# Side-chain replacements in a minibinder against DndE

The target is the DNA sulfur modification protein DndE from Salinibacter ruber, possibly a single domain of it.

Target sequence: MNFRRMRFTEDISKKLGLLKGRTGITPNILCRIGFCMSVETPSIPDPNEFAERGDREIDRPVLLGTYDPLFVAMIKERCKRDELNATGDELYEHFRAHVHRGVALLYKRVKDLPDMKHLMPDPERVPETADE

The starting binder is a helical miniprotein of 81 residues: MTRREAFERGLELAKKYGDEETKNKLVDTAGLLRGAIKALSGFSPDIEELKEKYSEEVVELFREILKELEEFEEKFRKERQ

Predicted starting complex, target first:
């Protein structure tokens, strides 16, 4: 996956700021969490919906931290399931699309820090069992 | 208490008393676990299954996330409401 920094659309940059105000979570962590929500969403985000390059930039080491190899594995697996065969620069464009769509999903769902409880898997997916 | 309930309690406490670093760490760990479970292994974090598909570096990062969540969960199970 080829990039050194991610530039954000103005819309997503504004949502990152608003989410930080609501939750106290910094933009780089919000991006990581948004990405995770986006990869579990069945629809494929369209990179062309996020084609704008605004003023907010986050460098790759700040965005991904020590989990960089894990994010690369996650986007590769998602693109494989989507039958996209993306590598290098194209893989980055899909990664960026998932980050942007993910931030939009967070913005819609999260009004306060406790609303992030849905990040944990639901242990009651099977109707007759509870997580004990 | 379930893992989700312990996480929710941790978020409530982090809202009241947590600094920025504590809040970020909690959310980063939980979100990464959910994302990694969905993307790499489906619903079960089976380490042996991950070892068959992914590098030792990726598997170790997954293990670190699981360990941090267990430590966090235990911390909030022990604290009384």
């Amino acid at each position: 996956m080829n990039f050194r920094r991610m530039r954000f659309t103005e819309d997503i940059s504004k949502k990152l700021g608003l989410l930080k105000g609501r939750t106290g979570i910094t933009p780089n962590i919000l991006c990581r969490i948004g990405f995770c929500m986006s990869v579990e969403t069945p629809s494929i985000p369209d990179p062309n919906e996020f084609a704008e390059r605004g003023d907010r930039e986050i460098d790759r080491p700040v965005l991904l931290g020590t989990y960089d190899p894990l994010f690369v594995a996650m986007i590769k697996e998602r693109c494989k399931r989507d039958e996209l065969n993306a590598t290098g620069d194209e893989l980055y464009e899909h990664f960026r699309a998932h980050v942007h769509r993910g931030v939009a999903l967070l913005y819609k769902r999260v009004k306060d820090l406790p609303d992030m409880k849905h990040l944990m898997p639901d242990p009651e997916r099977v109707p007759e069992t509870a997580d004990e | 208490m379930t893992r989700r309930e312990a996480f929710e309690r941790g978020l409530e406490l982090a809202k009241k008393y947590g600094d920025e670093e504590t809040k970020n760490k909690l959310v980063d760990t939980a979100g990464l676990l959910r994302g990694a479970i969905k993307a790499l292994s489906g619903f079960s974090p089976d380490i042996e299954e991950l070892k068959e598909k992914y590098s030792e570096e990726v598997v170790e990062l997954f293990r670190e996330i699981l360990k941090e969540l267990e430590e966090f969960e235990e911390k909030f199970r022990k604290e009384r409401q």

The site on the target includes the stretch from G24 to E40, the loop residue Y67, a helical surface from P69 to R81, and a helix and loop running from L113 toward the C-terminus. All structures and binding effects described here are computed, and none is measured. Each trial makes replacements in the binder and is compared with the baseline, the best design up to that point.

## Trial 1: R4N/A39V

R4N/A39V is predicted to be advantageous and becomes the baseline. In binder helix 2, A39 touches target M74 and makes a backbone hydrogen bond to target R81. Valine keeps both and also reaches target V39 and E77. In helix 1, asparagine stays against target M120 but gives up the arginine's hydrogen bond there and its contact with target D122. Fuller packing by the valine is a plausible cause, though neither replacement is tested alone.

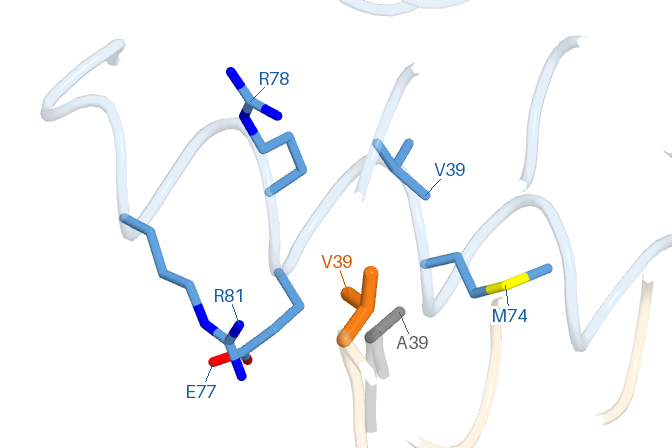
A39V is shown with target V39, M74, E77, R78 and R81, with the old side chain in gray, the new one in orange and target residues in blue. In every panel, a dashed line is a polar contact in that particular model; the description keeps to bonds found in a majority of the models.

## Trial 2: S44E

With S44E, predicted affinity falls, and the baseline stands. Neither serine nor glutamate at this loop position holds a steady contact with the target. Elsewhere, binder F7 leaves target M116 and binder I37 leaves target V126, while binder L11 and K15 gain contacts. These scattered shifts offer no clear explanation.

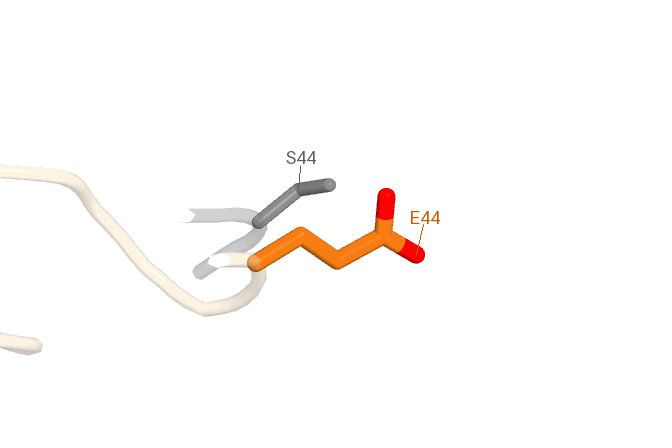
S44E is shown with no target residue close enough to draw.

## Trial 3: N24M/L61Y

N24M/L61Y gives a predicted loss and is set aside. Binder N24 in helix 2 hydrogen-bonds to target T26, including its backbone, and rests on target I29. Methionine lacks the amide for those bonds and contacts only target I25. In helix 4, tyrosine preserves the leucine's packing on target Y67 and P69 and adds a hydrogen bond to the backbone of target T66. Losing the T26 bonds may outweigh that addition.

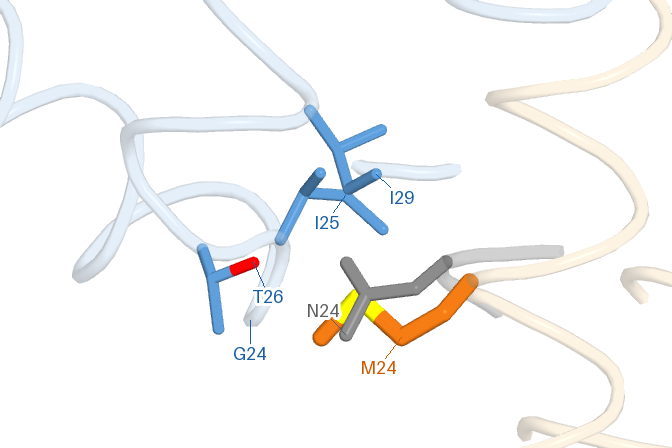
N24M is shown with target G24, I25, T26 and I29.

## Trial 4: E57Y/V58W

E57Y/V58W is predicted to be severely damaging and is dropped. In the baseline, both helix 4 residues lie against target P69, and binder V58 also meets target A73. The variant cannot be placed on the target with confidence, so its contacts are unknown. Two adjacent aromatic side chains may be too bulky for this surface.

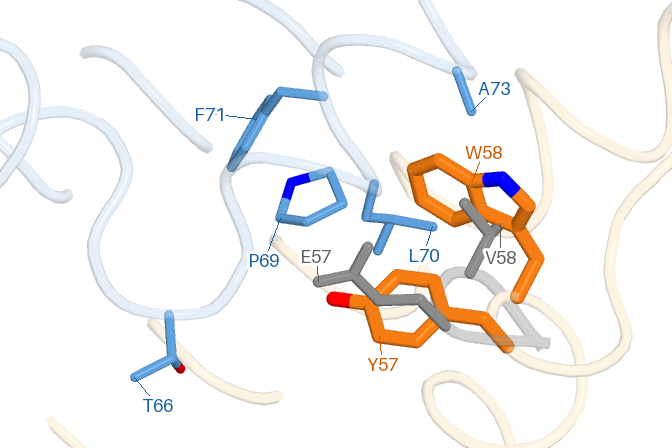
E57Y/V58W is laid onto the earlier design's pose, beside target T66, P69, L70, F71 and A73.

## Trial 5: L33A

Predicted affinity rises with L33A, which is carried forward. The leucine in binder helix 2 packs against P121 and V126 in the target's C-terminal loop, whereas alanine only grazes P121. Meanwhile, binder K23 gains contact with target G24 and I25. A smaller side chain may let the binder settle more comfortably, so a lost contact need not be a cost.

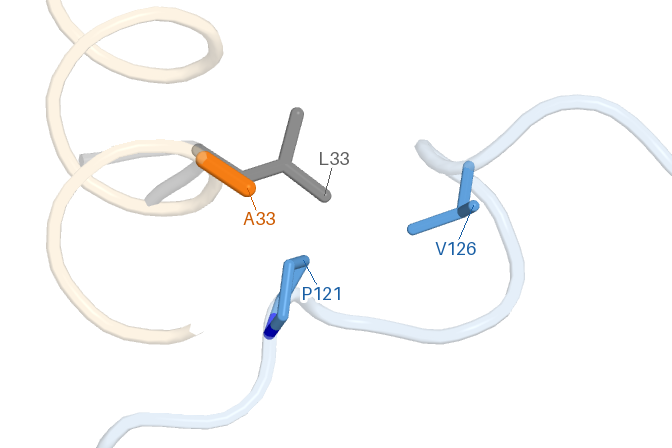
L33A is shown with target P121 and V126.

## Trial 6: G35N/P45N

G35N/P45N brings a large predicted loss and is not kept. Binder G35 in helix 2 sits at the edge of contact with target C36 and M74, and asparagine presses a polar amide against both. In the binder loop, P45 rests on target R125 and P127, which asparagine only brushes. Crowding at the first position and looser packing at the second could each contribute.

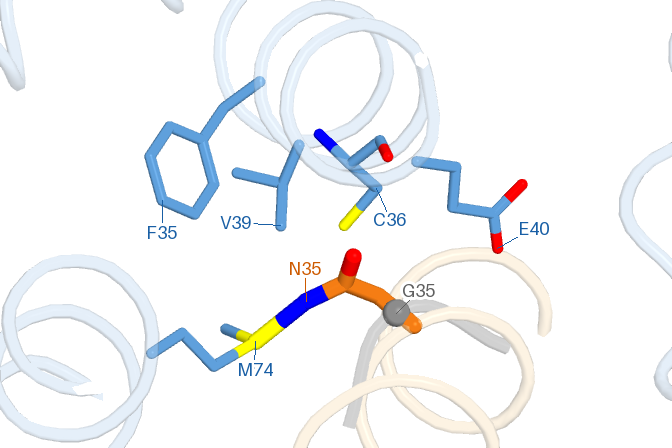
G35N is shown with target F35, C36, V39, E40 and M74.

## Trial 7: I37E

Predicted affinity falls steeply with I37E, leaving the baseline unchanged. From binder helix 2, isoleucine packs against target P121, R125 and V126. Glutamate retains just a faint contact with P121 and forms no salt bridge with R125. The largely nonpolar surface of proline and valine appears to suit a hydrocarbon side chain better than a carboxylate.

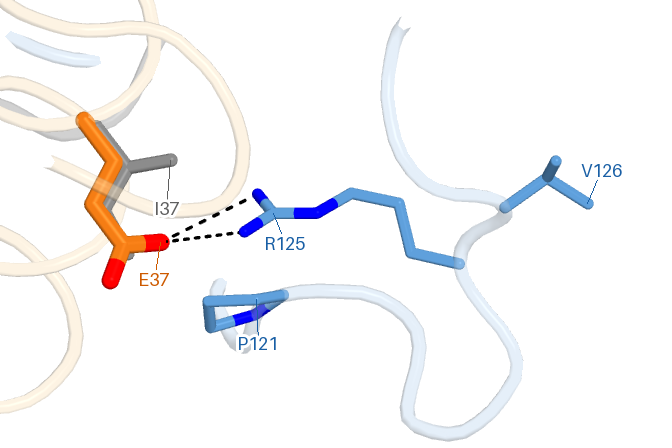
I37E is shown with target P121, R125 and V126.

## Trial 8: L40W

L40W is predicted to be strongly damaging and is discarded. Binder L40 in helix 2 lies on target A73 and M74. Tryptophan keeps these contacts and extends to target L70, but binder A36 loses its own contact with L70. The indole ring may be pushing the helices apart where leucine already fits.

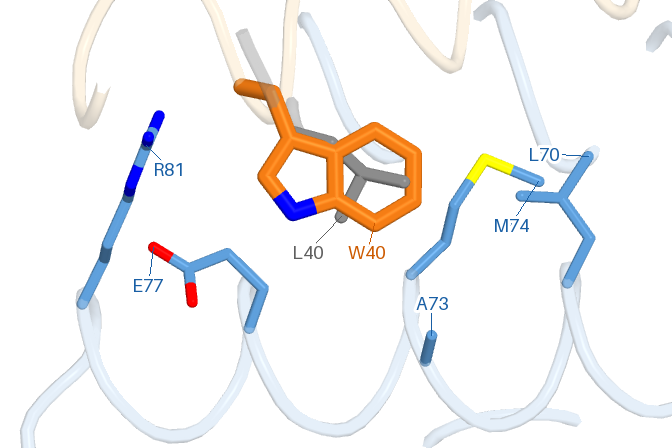
L40W is shown with target L70, A73, M74, E77 and R81.

## Trial 9: K23Y

A large predicted loss follows K23Y, so the baseline keeps its lysine. That residue in binder helix 2 packs against target G24, I25 and L113, while tyrosine touches L113 alone. A flat, rigid ring probably cannot follow this surface as well as an aliphatic chain can.

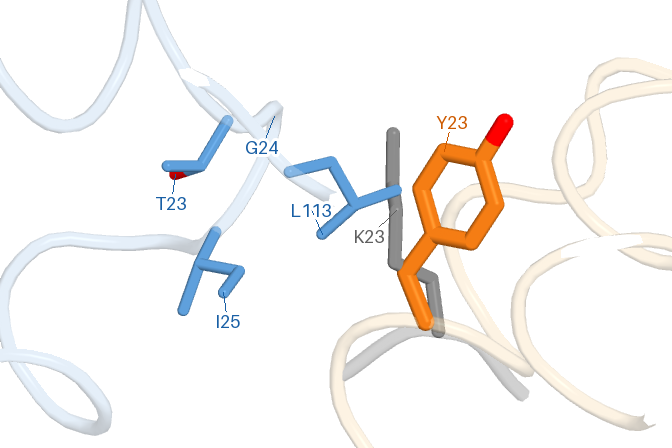
K23Y is shown with target T23, G24, I25 and L113.

## Trial 10: L40F/V58I

Predicted affinity falls with L40F/V58I, and neither replacement is retained. Both new side chains keep their earlier partners, target A73 and M74 for position 40 and target P69 and A73 for position 58, and both reach target L70. As with tryptophan at position 40, binder A36 loses L70. The repetition suggests that an aromatic ring crowds this spot, although the isoleucine may share responsibility.

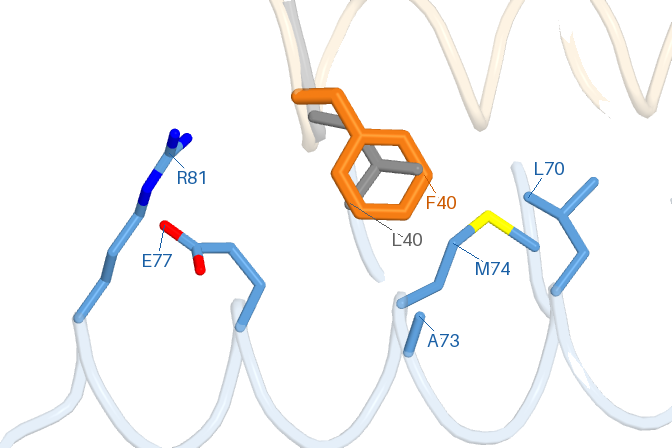
L40F is shown with target L70, A73, M74, E77 and R81.

## Trial 11: V39D

V39D produces a large predicted loss and is left behind. Aspartate keeps the valine's contacts with target V39 and M74 and its backbone hydrogen bond to target R81, and it adds a salt bridge to R81. It loses contact with target E77. The bridge seems too little compensation for placing a negative charge against nonpolar side chains and near target E40 and E77.

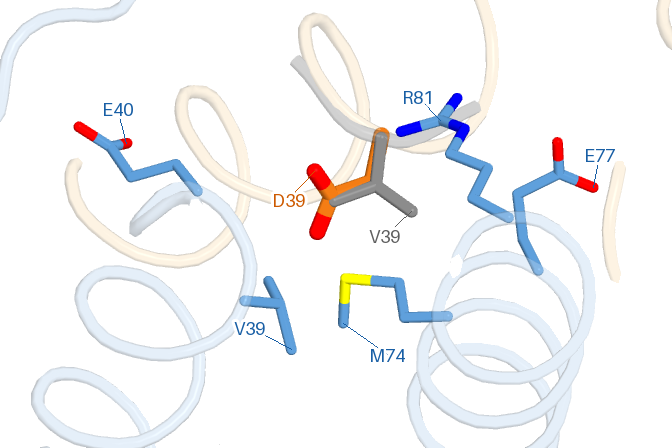
V39D is shown with target V39, E40, M74, E77 and R81.

## Trial 12: R77E

R77E is predicted to be tolerated, with essentially no change, and the baseline stays as it is. Neither residue at this position in binder helix 4 makes a lasting target contact in this comparison, which may be why reversing the charge matters so little.

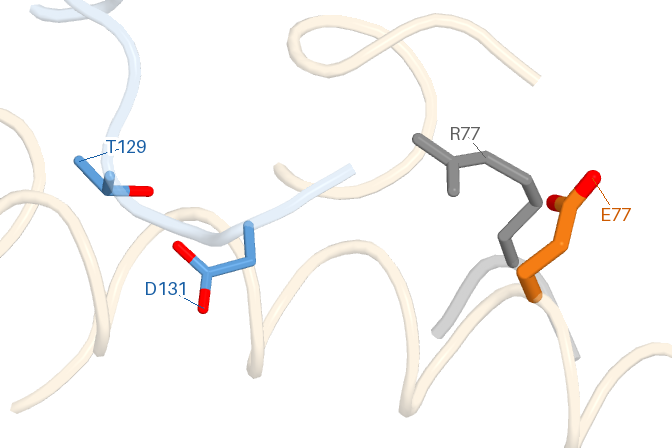
R77E is shown with target T129 and D131.

## Trial 13: L69I

L69I is predicted to be damaging and is not adopted. Leucine in binder helix 4 touches target M120 and P121, but isoleucine reaches only M120. Binder R34 also loses P121. The two side chains have the same composition, so shape is the likely cause: isoleucine branches closer to the backbone and covers the target loop differently.

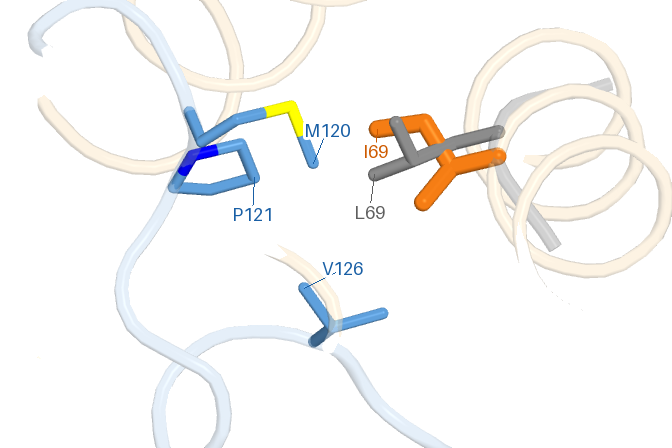
L69I is shown with target M120, P121 and V126.

## Trial 14: G35M

With G35M, predicted affinity falls sharply, and the glycine stays. Methionine packs against target F35, C36 and M74, where glycine hardly makes contact. Farther along helix 2, binder K23 and N24 both lose target I25. Polar asparagine and nonpolar methionine have now both appeared here in variants with large predicted losses, suggesting that the problem is space.

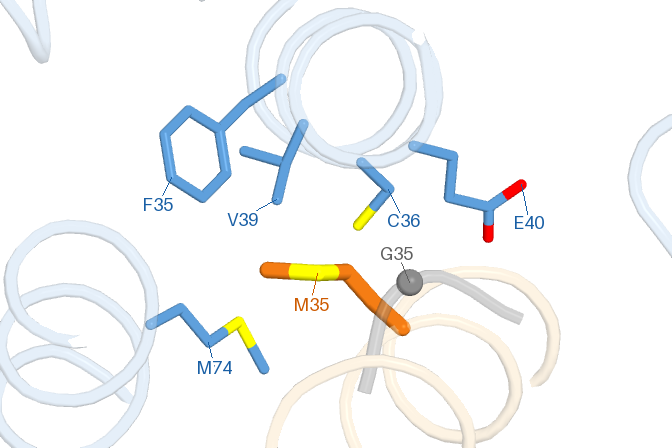
G35M is shown with target F35, C36, V39, E40 and M74.

## Trial 15: A30S/A33L

A30S/A33L leads to a large predicted loss and is dropped. In binder helix 2, A30 touches target M120 and A33 lightly meets target P121. Neither serine nor the restored leucine holds a steady contact. The result agrees with the earlier preference for alanine at position 33, but a hydroxyl beside target M120 could also be unfavorable.

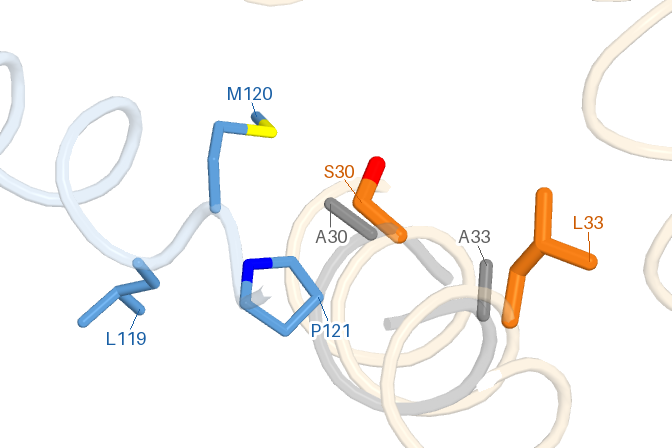
A30S/A33L is shown with target L119, M120 and P121.

## Trial 16: K38Q/V39F

K38Q/V39F gives a predicted loss, so the baseline holds. Binder K38 lies against target E40 and near the like charge of target R125, and glutamine leaves both for target P121. Phenylalanine keeps the valine's contacts and adds packing on target R78 and R81. However, binder R34 and I37 both lose P121. The larger ring or the repositioned neighbor may disturb the fit to the target loop.

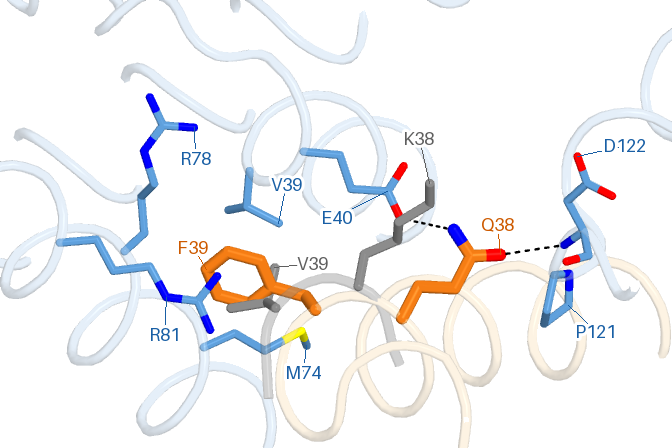
K38Q/V39F is shown with target V39, E40, M74, R78, R81, P121 and D122.

## Trial 17: N4G/K23L

N4G/K23L yields a predicted gain and becomes the baseline. Binder N4 makes only slight contact with target M120, whereas glycine forms a backbone-to-backbone hydrogen bond with target P123. Binder T2 also bonds to the P123 backbone and touches target E124. Leucine keeps the lysine's contacts with target G24, I25 and L113 without bringing a charge to that nonpolar patch. Either a closer backbone approach or better matched chemistry could explain the gain.

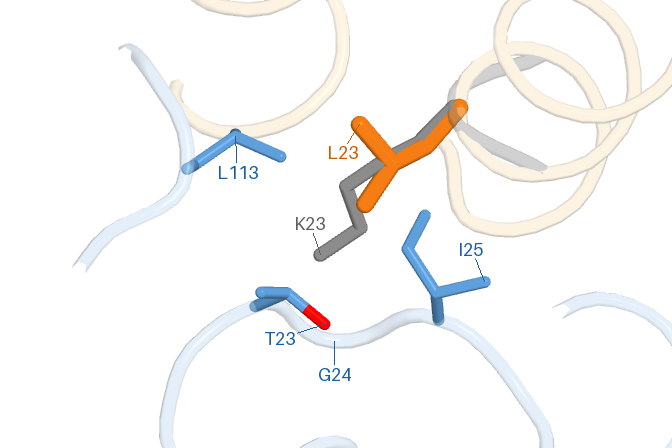
K23L is shown with target T23, G24, I25 and L113.

## Trial 18: F43S

F43S is predicted to be advantageous and is carried forward. Neither residue at this binder loop position has a stable target contact, and no other contacts change, so the interface does not explain the result. Serine may simply suit the loop better than a large hydrophobic ring.

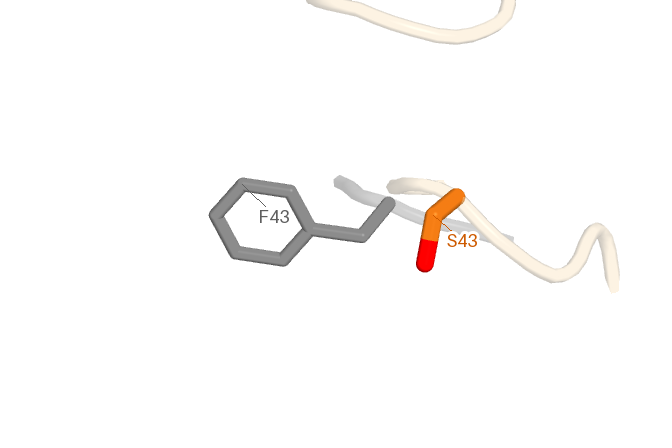
F43S is shown with no target residue near enough to draw.

## Trial 19: G31R

Predicted affinity falls heavily with G31R, which is not kept. Binder G31 in helix 2 only skims target I33, C36 and L119. Arginine packs against these and target M37, forms a salt bridge with target E40 and hydrogen-bonds to the L119 backbone. At the same time, binder T2 and R3 lose hydrogen bonds to the target backbone at P121, P123 and R125. The added bulk probably disrupts the fit of that loop against the binder.

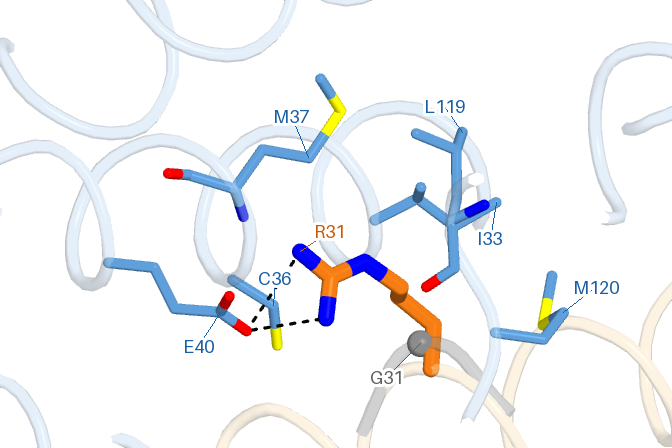
G31R is shown with target I33, C36, M37, E40, L119 and M120.

## The resulting design

The best design overall comes from trial 18 and differs from the start by R4G/K23L/L33A/A39V/F43S. Its predicted gain over the start is large, and its interface is modelled with confidence.

Final sequence: MTRGEAFERGLELAKKYGDEETLNKLVDTAGLARGAIKVLSGSSPDIEELKEKYSEEVVELFREILKELEEFEEKFRKERQ

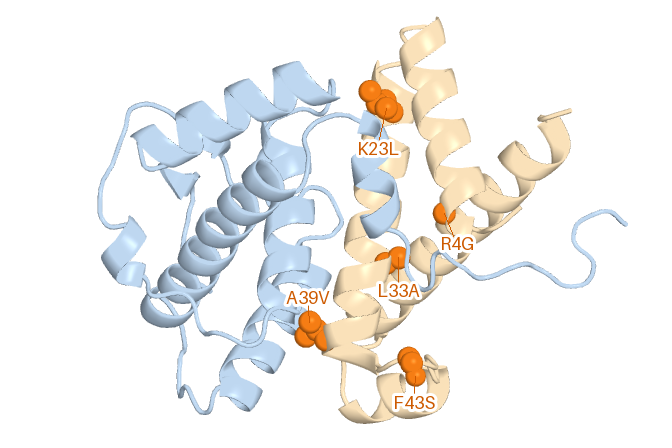
The final complex is shown with the target in pale blue, the binder in pale orange and the side chains that differ from the start as orange spheres.

## What the predictions favor against DndE

Binder helix 2 carries much of the interface, and the predictions favor small residues where it runs closest to the target: glycine at 31 and 35 and alanine at 33. Alanine at 30 and glycine at 4 fit the same pattern, though neither is tested alone.

Aliphatic side chains of moderate size suit the nonpolar patches. These are binder L23 against target I25 and L113, binder I37 and L69 against target P121, and binder V39 and L40 against target M74. Binder V58 and L61 cover the area around target P69.

The model also retains polar pairs, with binder N24 bonded to target T26, binder D28 to target R32 and binder R34 to target E40. Of these, only N24 is replaced, and only alongside another change. The binder's N-terminus bonds to the target backbone from P121 to R125, and serine is favored at binder loop positions 43 and 44.

The predictions argue against aromatic rings at binder positions 23 and 40, and probably at 39, 57 and 58. They also disfavor acidic residues at 37 and 39 and bulky side chains at 31 and 35, even when these bring new contacts or a salt bridge.